# A nanobody against an HPt domain, side chain by side chain

The target was an HPt domain-containing protein from Mongoliitalea, possibly one domain of a longer chain: MPINLNIIDVLAEGDIEFKNELVTALYNSLNEFKERYILGAREHDMAAIQEIRHKVKPSLSLFEMHELTRIVYEGKAILEENGFSPEFRDHLILFRQQVDQAIAYIKPLVEA

The starting binder was a nanobody of 112 residues: EVQLVESGGGLVQAGGSLRLSCVASGITISKRFIAWYRQPPGNERDWVATIYRGKSALADSVKGRFTVSRDNAKNTLYLQMNSLEPEDTATYYCWDFYGAIWGQGTLVTVSS

The site was mostly helical. The target's I7, L11, F18, L22 and L62 formed a hydrophobic patch, with a loop carrying the acidic E13 and D15 at one edge. Toward the other side lay its P58 and the basic K55 and K57. The nanobody covered this surface with its three CDR loops and part of its framework. Numbering runs sequentially along each chain, with no antibody scheme.

Every structure and every effect on binding here was computed with a structure prediction model, and none was measured. Each trial was compared with the parent sequence, meaning the best design up to that point.

## The CDR loops and the hydrophobic patch

Let's talk about the first trial, which combined Y to R at position 52 in CDR2 with Y to F at position 98 and G to L at position 99 in CDR3. The binder's Y52 had rested on the target's F18 and its Y98 on A25, while G99 had no lasting contact. Together the mutations helped predicted binding, and all three were carried forward.

R52 kept the contact with F18, lay against the target's L11, hydrogen bonded to its backbone and formed a salt bridge with D15. F98 spread across the target's E21, L22 and A25, and L99 made no stable contact. Arginine plausibly suited a spot where hydrophobic surface met an acidic loop, but the credit could not be divided among the mutations.

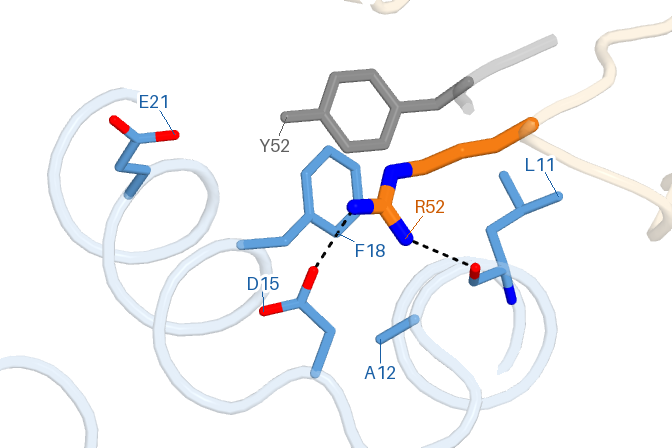
Y to R at position 52 near the target's L11, D15 and F18, with the old side chain gray, the new one orange and target residues blue. These views use one predicted model apiece and draw its polar contacts as dashes; the text counts only contacts that most of the models share.

Trial 2 changed F to M at position 33 in CDR1, where the ring had touched the target's L11, F18, L22 and L62. It would seem that this left predicted affinity higher, and M33 joined the parent sequence. Methionine kept all but L62, which the binder's F97 picked up, while F98 gained the target's F18 and lost A25. A flexible hydrophobic chain may have let the neighboring rings settle better.

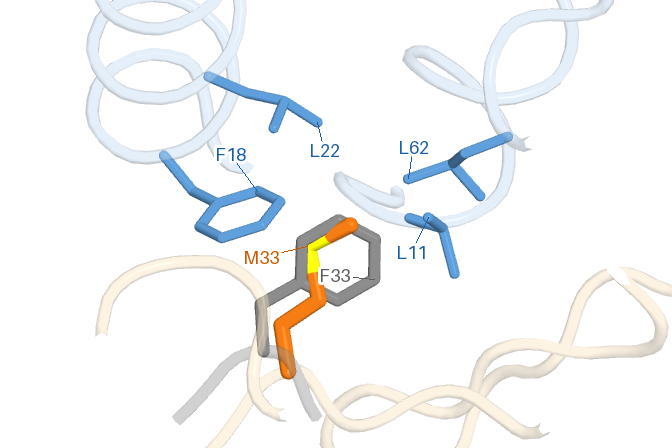
F to M at position 33, with the target's L11, F18, L22 and L62.

Trial 3 changed S to T at position 56 in CDR2, where serine had only grazed the target's V10 and L11. The prediction flagged a possible no-op for affinity, and the parent sequence stayed. Threonine just brushed V10, so its extra methyl group probably had little to do.

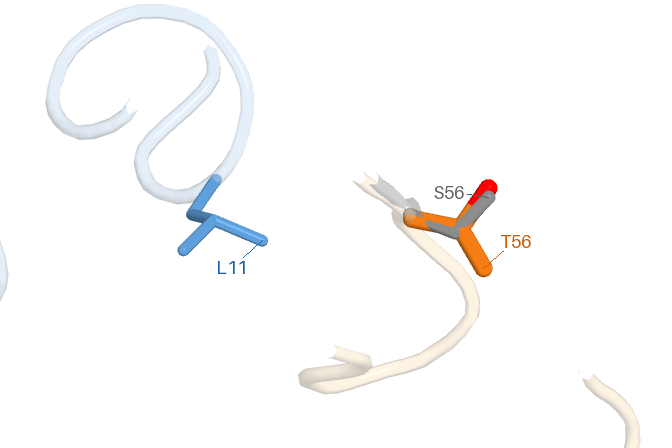
S to T at position 56, beside the target's L11.

Trial 4 combined M to W at position 33, R to K at position 53 and F to L at position 98. M33 had touched the target's L11, F18 and L22, R53 had paired with D15, and F98 had covered F18, E21 and L22. For this combination, the model expected binding to fall sharply, and it was dropped. The binder could not be placed reliably, so there were no new contacts to read. Tryptophan might have crowded the patch, but this trial alone could not assign blame.

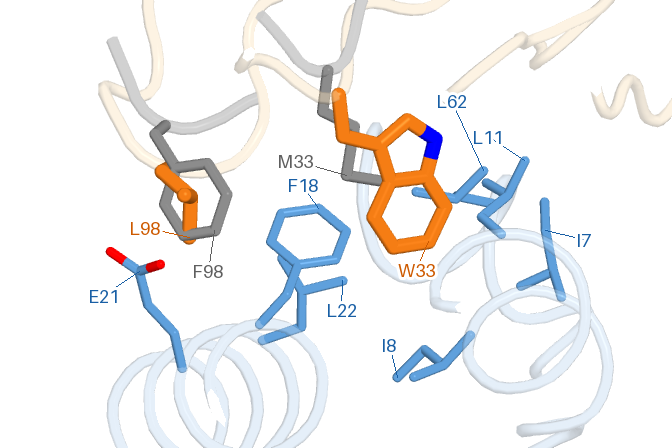
M to W at position 33 and F to L at position 98, with target residues including L11, F18, L22 and L62.

Trial 5 tested F to L at position 98 alone, replacing the ring that lay over the target's F18, E21 and L22. The predicted verdict against this target was strongly unfavorable, and F98 stayed. Leucine reached the same residues, although the framework's W47 lost its contacts with the target's I7 and S61. A flat ring may have fitted this surface better than a branched chain. This mutation could have accounted for the previous result, leaving W33 and K53 unjudged.

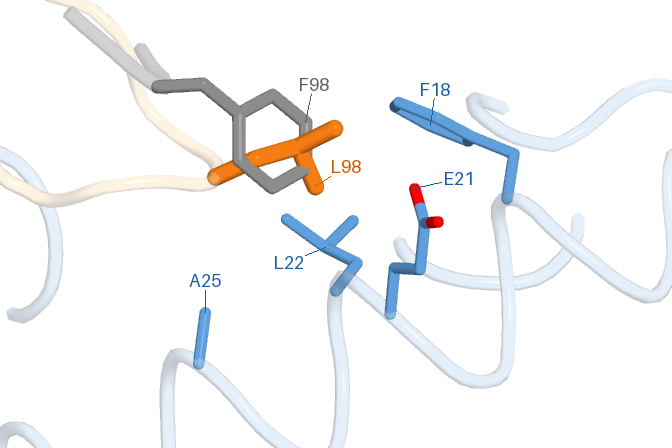
F to L at position 98, with the target's F18, E21, L22 and A25.

## Around the acidic loop and the neighboring helix

Trial 6 changed K to G at the binder's position 55 in CDR2, where lysine had leaned on the target's E13 and formed a salt bridge with it. The variant looked like a far worse binder than the parent sequence in the prediction, and was discarded. Glycine hardly reached E13. The binder's R52 took up a salt bridge there, but W47 lost its contact with the target's I7 and its backbone hydrogen bond to S61. Removing a long, positive side chain probably loosened this edge, and glycine may also have made the loop floppier.

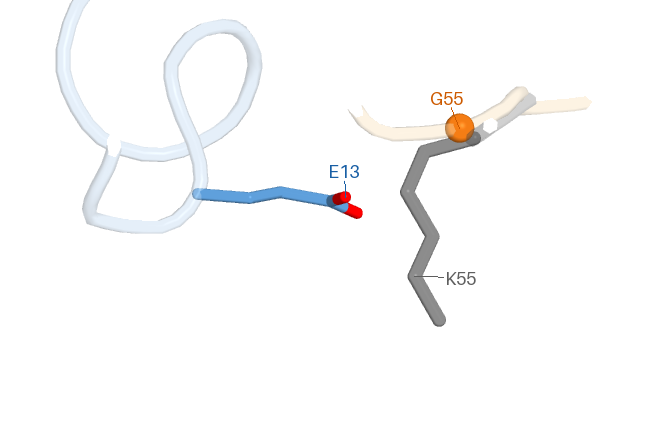
K to G at binder position 55 near the target's E13, with the old binder overlaid on the new pose.

Next let's talk about trial 7, F to I at position 98, again replacing the ring on the target's F18, E21 and L22. It hurt predicted binding and was not kept. Isoleucine missed F18 and the binder shifted, losing the hydrogen bond from its Y37 to the backbone of the target's P58. Its D46 replaced E44 as the partner of the target's K57. Both branched replacements had fallen short, which suggested that ring shape mattered beyond hydrophobicity.

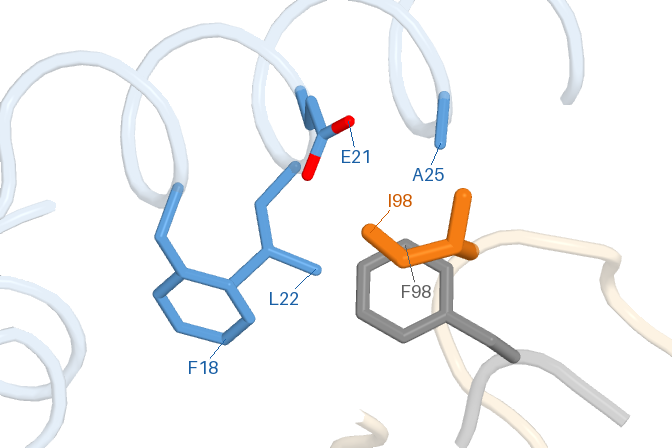
F to I at position 98, with the target's F18, E21, L22 and A25.

Trial 8 changed R to K at position 52. Arginine had hydrogen bonded to the backbone of the target's L11 and A12, lain against L11 and F18, and paired with D15. It would seem that lysine left predicted affinity much lower, so R52 remained. K52 kept its contacts with L11 and F18, but lost the A12 bond and paired with E13 in place of D15, and the pose moved. Charge alone was apparently insufficient. Arginine's broad guanidinium group can bond in several directions at once, which may have fixed the loop in place.

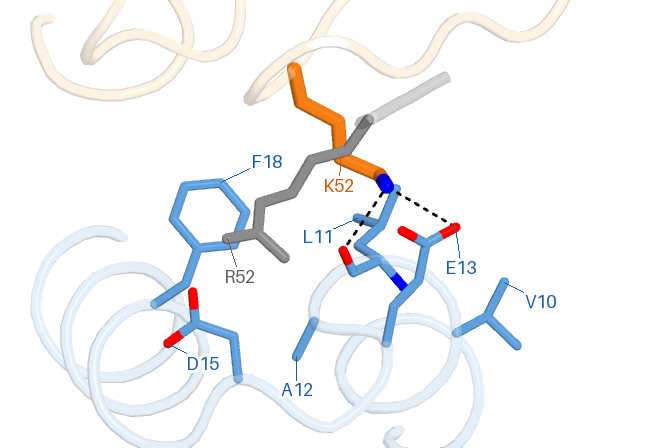
R to K at position 52, with target residues including L11, A12, E13, D15 and F18.

Trial 9 changed K to L at the binder's position 55, replacing the lysine paired with the target's E13. The prediction flagged a possible large affinity loss, and the mutation was dropped. Leucine still touched E13 but could form no salt bridge. Together with the glycine result, this suggested that the acidic loop favored a long, positive partner, and that bulk was no substitute.

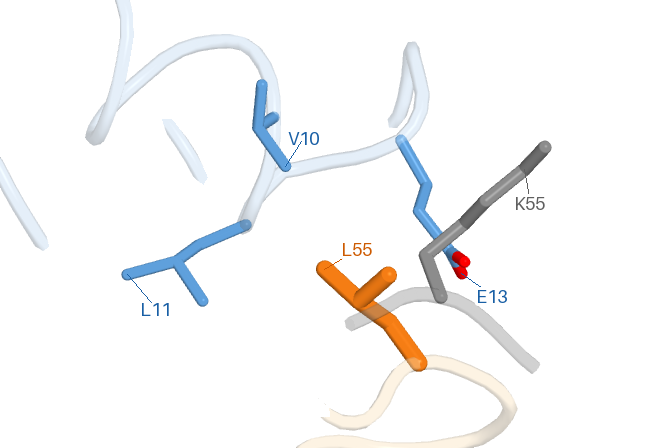
K to L at binder position 55, with the target's V10, L11 and E13.

## The base of CDR3 and the edge of CDR1

Trial 10 changed W to G at position 95 in CDR3, where tryptophan had sat against the target's P58. For this mutation, the model expected binding to fall steeply, and W95 stayed. Glycine made no lasting contact. The binder's Y37 also lost its hydrogen bond to P58, and E44 lost its salt bridges with the target's K57 and K76. Aromatic rings stack well on proline, and this one probably helped seat the surrounding framework.

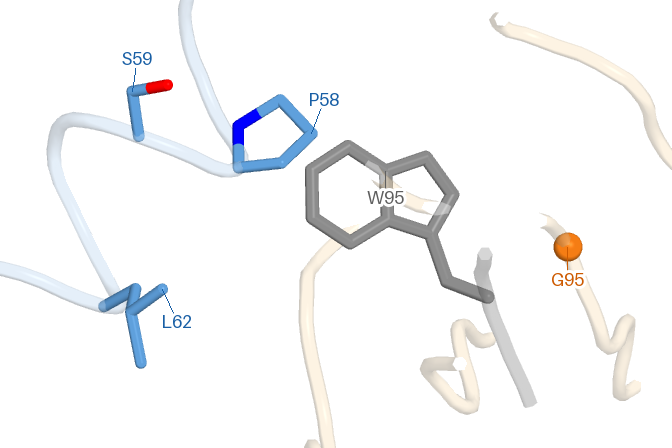
W to G at position 95, with the target's P58, S59 and L62.

Trial 11 changed K to N at position 31 in CDR1, where lysine had no stable contact with the target. The predicted effect on binding was favorable, and N31 entered the parent sequence. Asparagine made no stable contact either. The target's L62 passed from the binder's F97 to M33, and E44 lost its salt bridge with the target's K76. These contacts did not explain the gain.

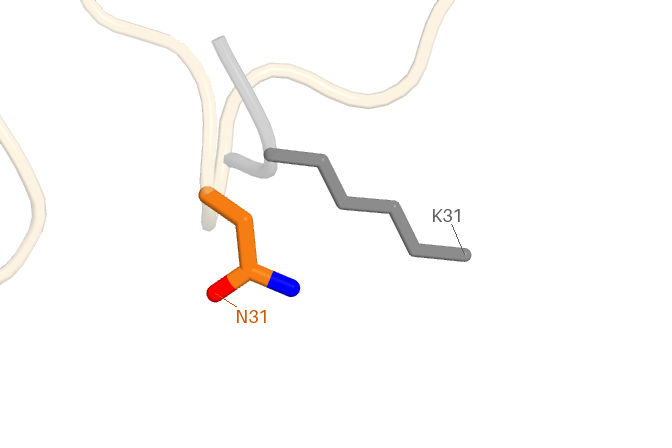
K to N at position 31, with no target residue close enough to be drawn.

## CDR2, CDR3 and the rim of the site

Trial 12 repeated K to G at the binder's position 55 in the updated parent sequence. Here lysine had touched the target's V10 and E13, with a hydrogen bond from its own backbone to E13. The variant looked like a much worse binder in the prediction and was set aside. Glycine lost steady contact, the pose shifted, and M33 came off the target's F18 and L62. Since this parent showed no salt bridge from that lysine, its packing and support of the loop probably mattered alongside its charge.

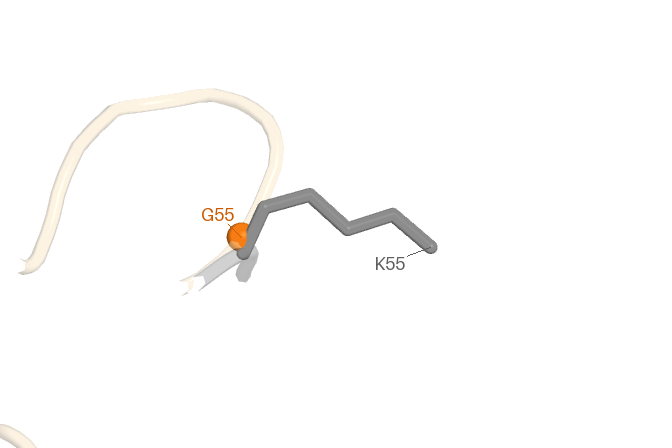
K to G at binder position 55, with the old binder overlaid on the new pose and no target residue near enough to draw.

Let's talk about trial 13, R to H at position 52, replacing the arginine that engaged the target's L11, A12, D15 and F18. It badly hurt predicted binding and was not kept. Histidine still lay against L11 and F18, but the hydrogen bonds and salt bridge were gone. Shorter and usually uncharged, it seemed to do only the packing part of arginine's job.

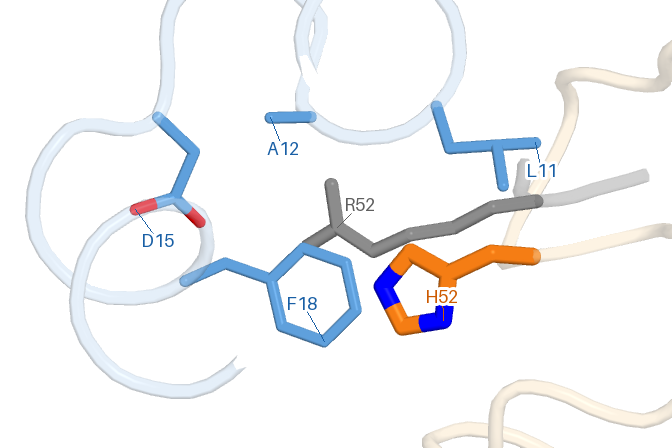
R to H at position 52, with the target's L11, A12, D15 and F18.

Trial 14 changed I to L at position 51 in CDR2, where isoleucine had only skimmed the target's L11. It would seem that this left predicted affinity lower, so I51 stayed. Leucine had no lasting contact, but so small a difference hardly explained the result. The altered branching may have disturbed the support for the adjacent R52.

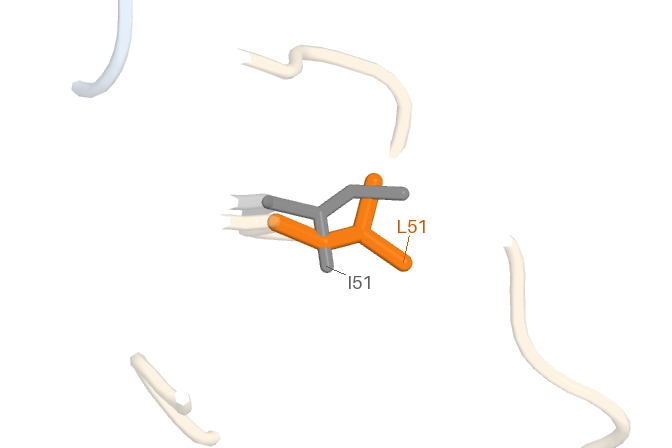
I to L at position 51, with no target residue within drawing range.

Trial 15 changed A to E at position 100 in CDR3, where alanine had no steady contact in the parent sequence. The prediction flagged a possible affinity gain, and E100 was carried forward. Glutamate formed a salt bridge with the target's K55, and the binder's E44 regained its bridge with the target's K76. The longer, acidic side chain probably made use of a positive charge that alanine could not pair with.

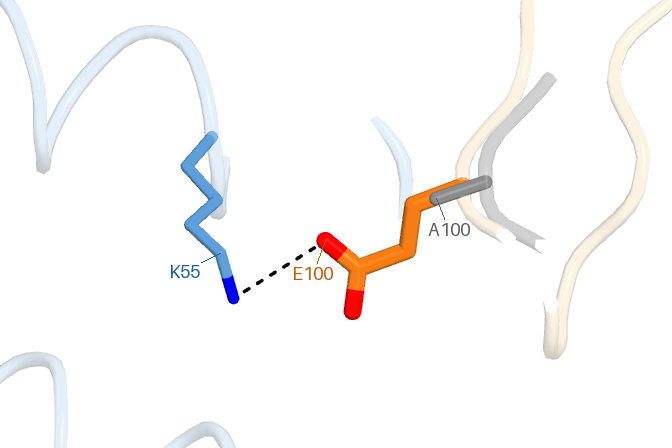
A to E at position 100, with the target's K55.

Trial 16 changed T to M at position 50 in CDR2, where threonine had rested on the target's L11. For this mutation, the model expected binding to fall a long way, and T50 stayed. Methionine reached the target's I7 and L62 as well as L11, but the binder's M33 lost L62 while F97 gained it. The larger side chain may have crowded a patch that was already filled, so touching more of the target brought no predicted benefit.

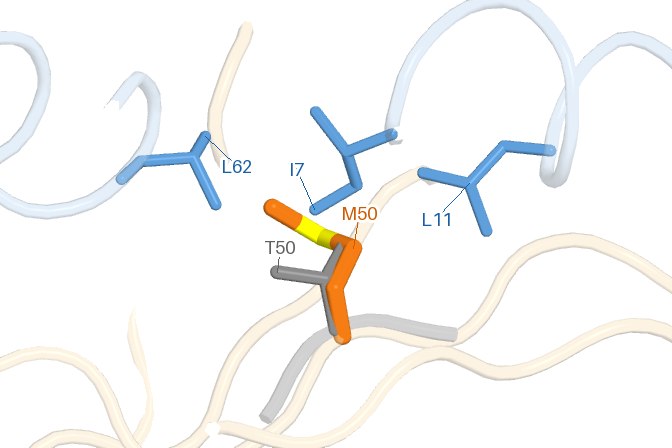
T to M at position 50, with the target's I7, L11 and L62.

## What this target wants from a binder

The best design overall came from trial 15: EVQLVESGGGLVQAGGSLRLSCVASGITISNRMIAWYRQPPGNERDWVATIRRGKSALADSVKGRFTVSRDNAKNTLYLQMNSLEPEDTATYYCWDFFLEIWGQGTLVTVSS

It differed from the start by N31, M33, R52, F98, L99 and E100. Its predicted binding was far better, and its interface was modelled with confidence.

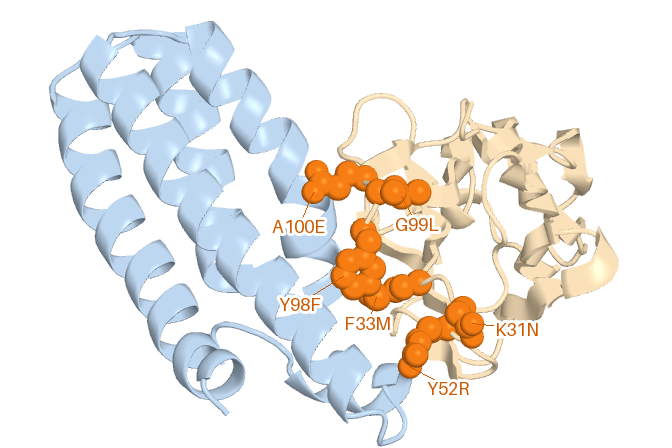
The whole final complex, with the target pale blue, the binder pale orange and side chains that differ from the start as orange spheres.

Over the hydrophobic patch, the predictions favored a flexible methionine at binder position 33, a compact threonine at 50 and a phenylalanine ring at 98. The binder's W47 and F97 also covered this region, though neither was varied. Against the target's P58, the predictions favored keeping the large W95, flanked by the untested Y37 and W102.

At the edges, they favored complementary charges of the right shape. The binder's R52 joined the target's L11 backbone to D15, with R53 also on D15 and the binder's K55 on E13. On the basic side, the binder's E100 paired with the target's K55, and E44 with K57 and K76. Away from direct contact, N31 and I51 were preferred for unclear reasons, and L99 was never tested alone.

The predictions argued against leucine or isoleucine at binder position 98, lysine or histidine at 52, glycine or leucine at 55, glycine at 95 and methionine's extra bulk at 50. Even swaps that preserved charge or hydrophobicity lowered predicted binding, so side-chain shape appeared to matter as well as chemical class.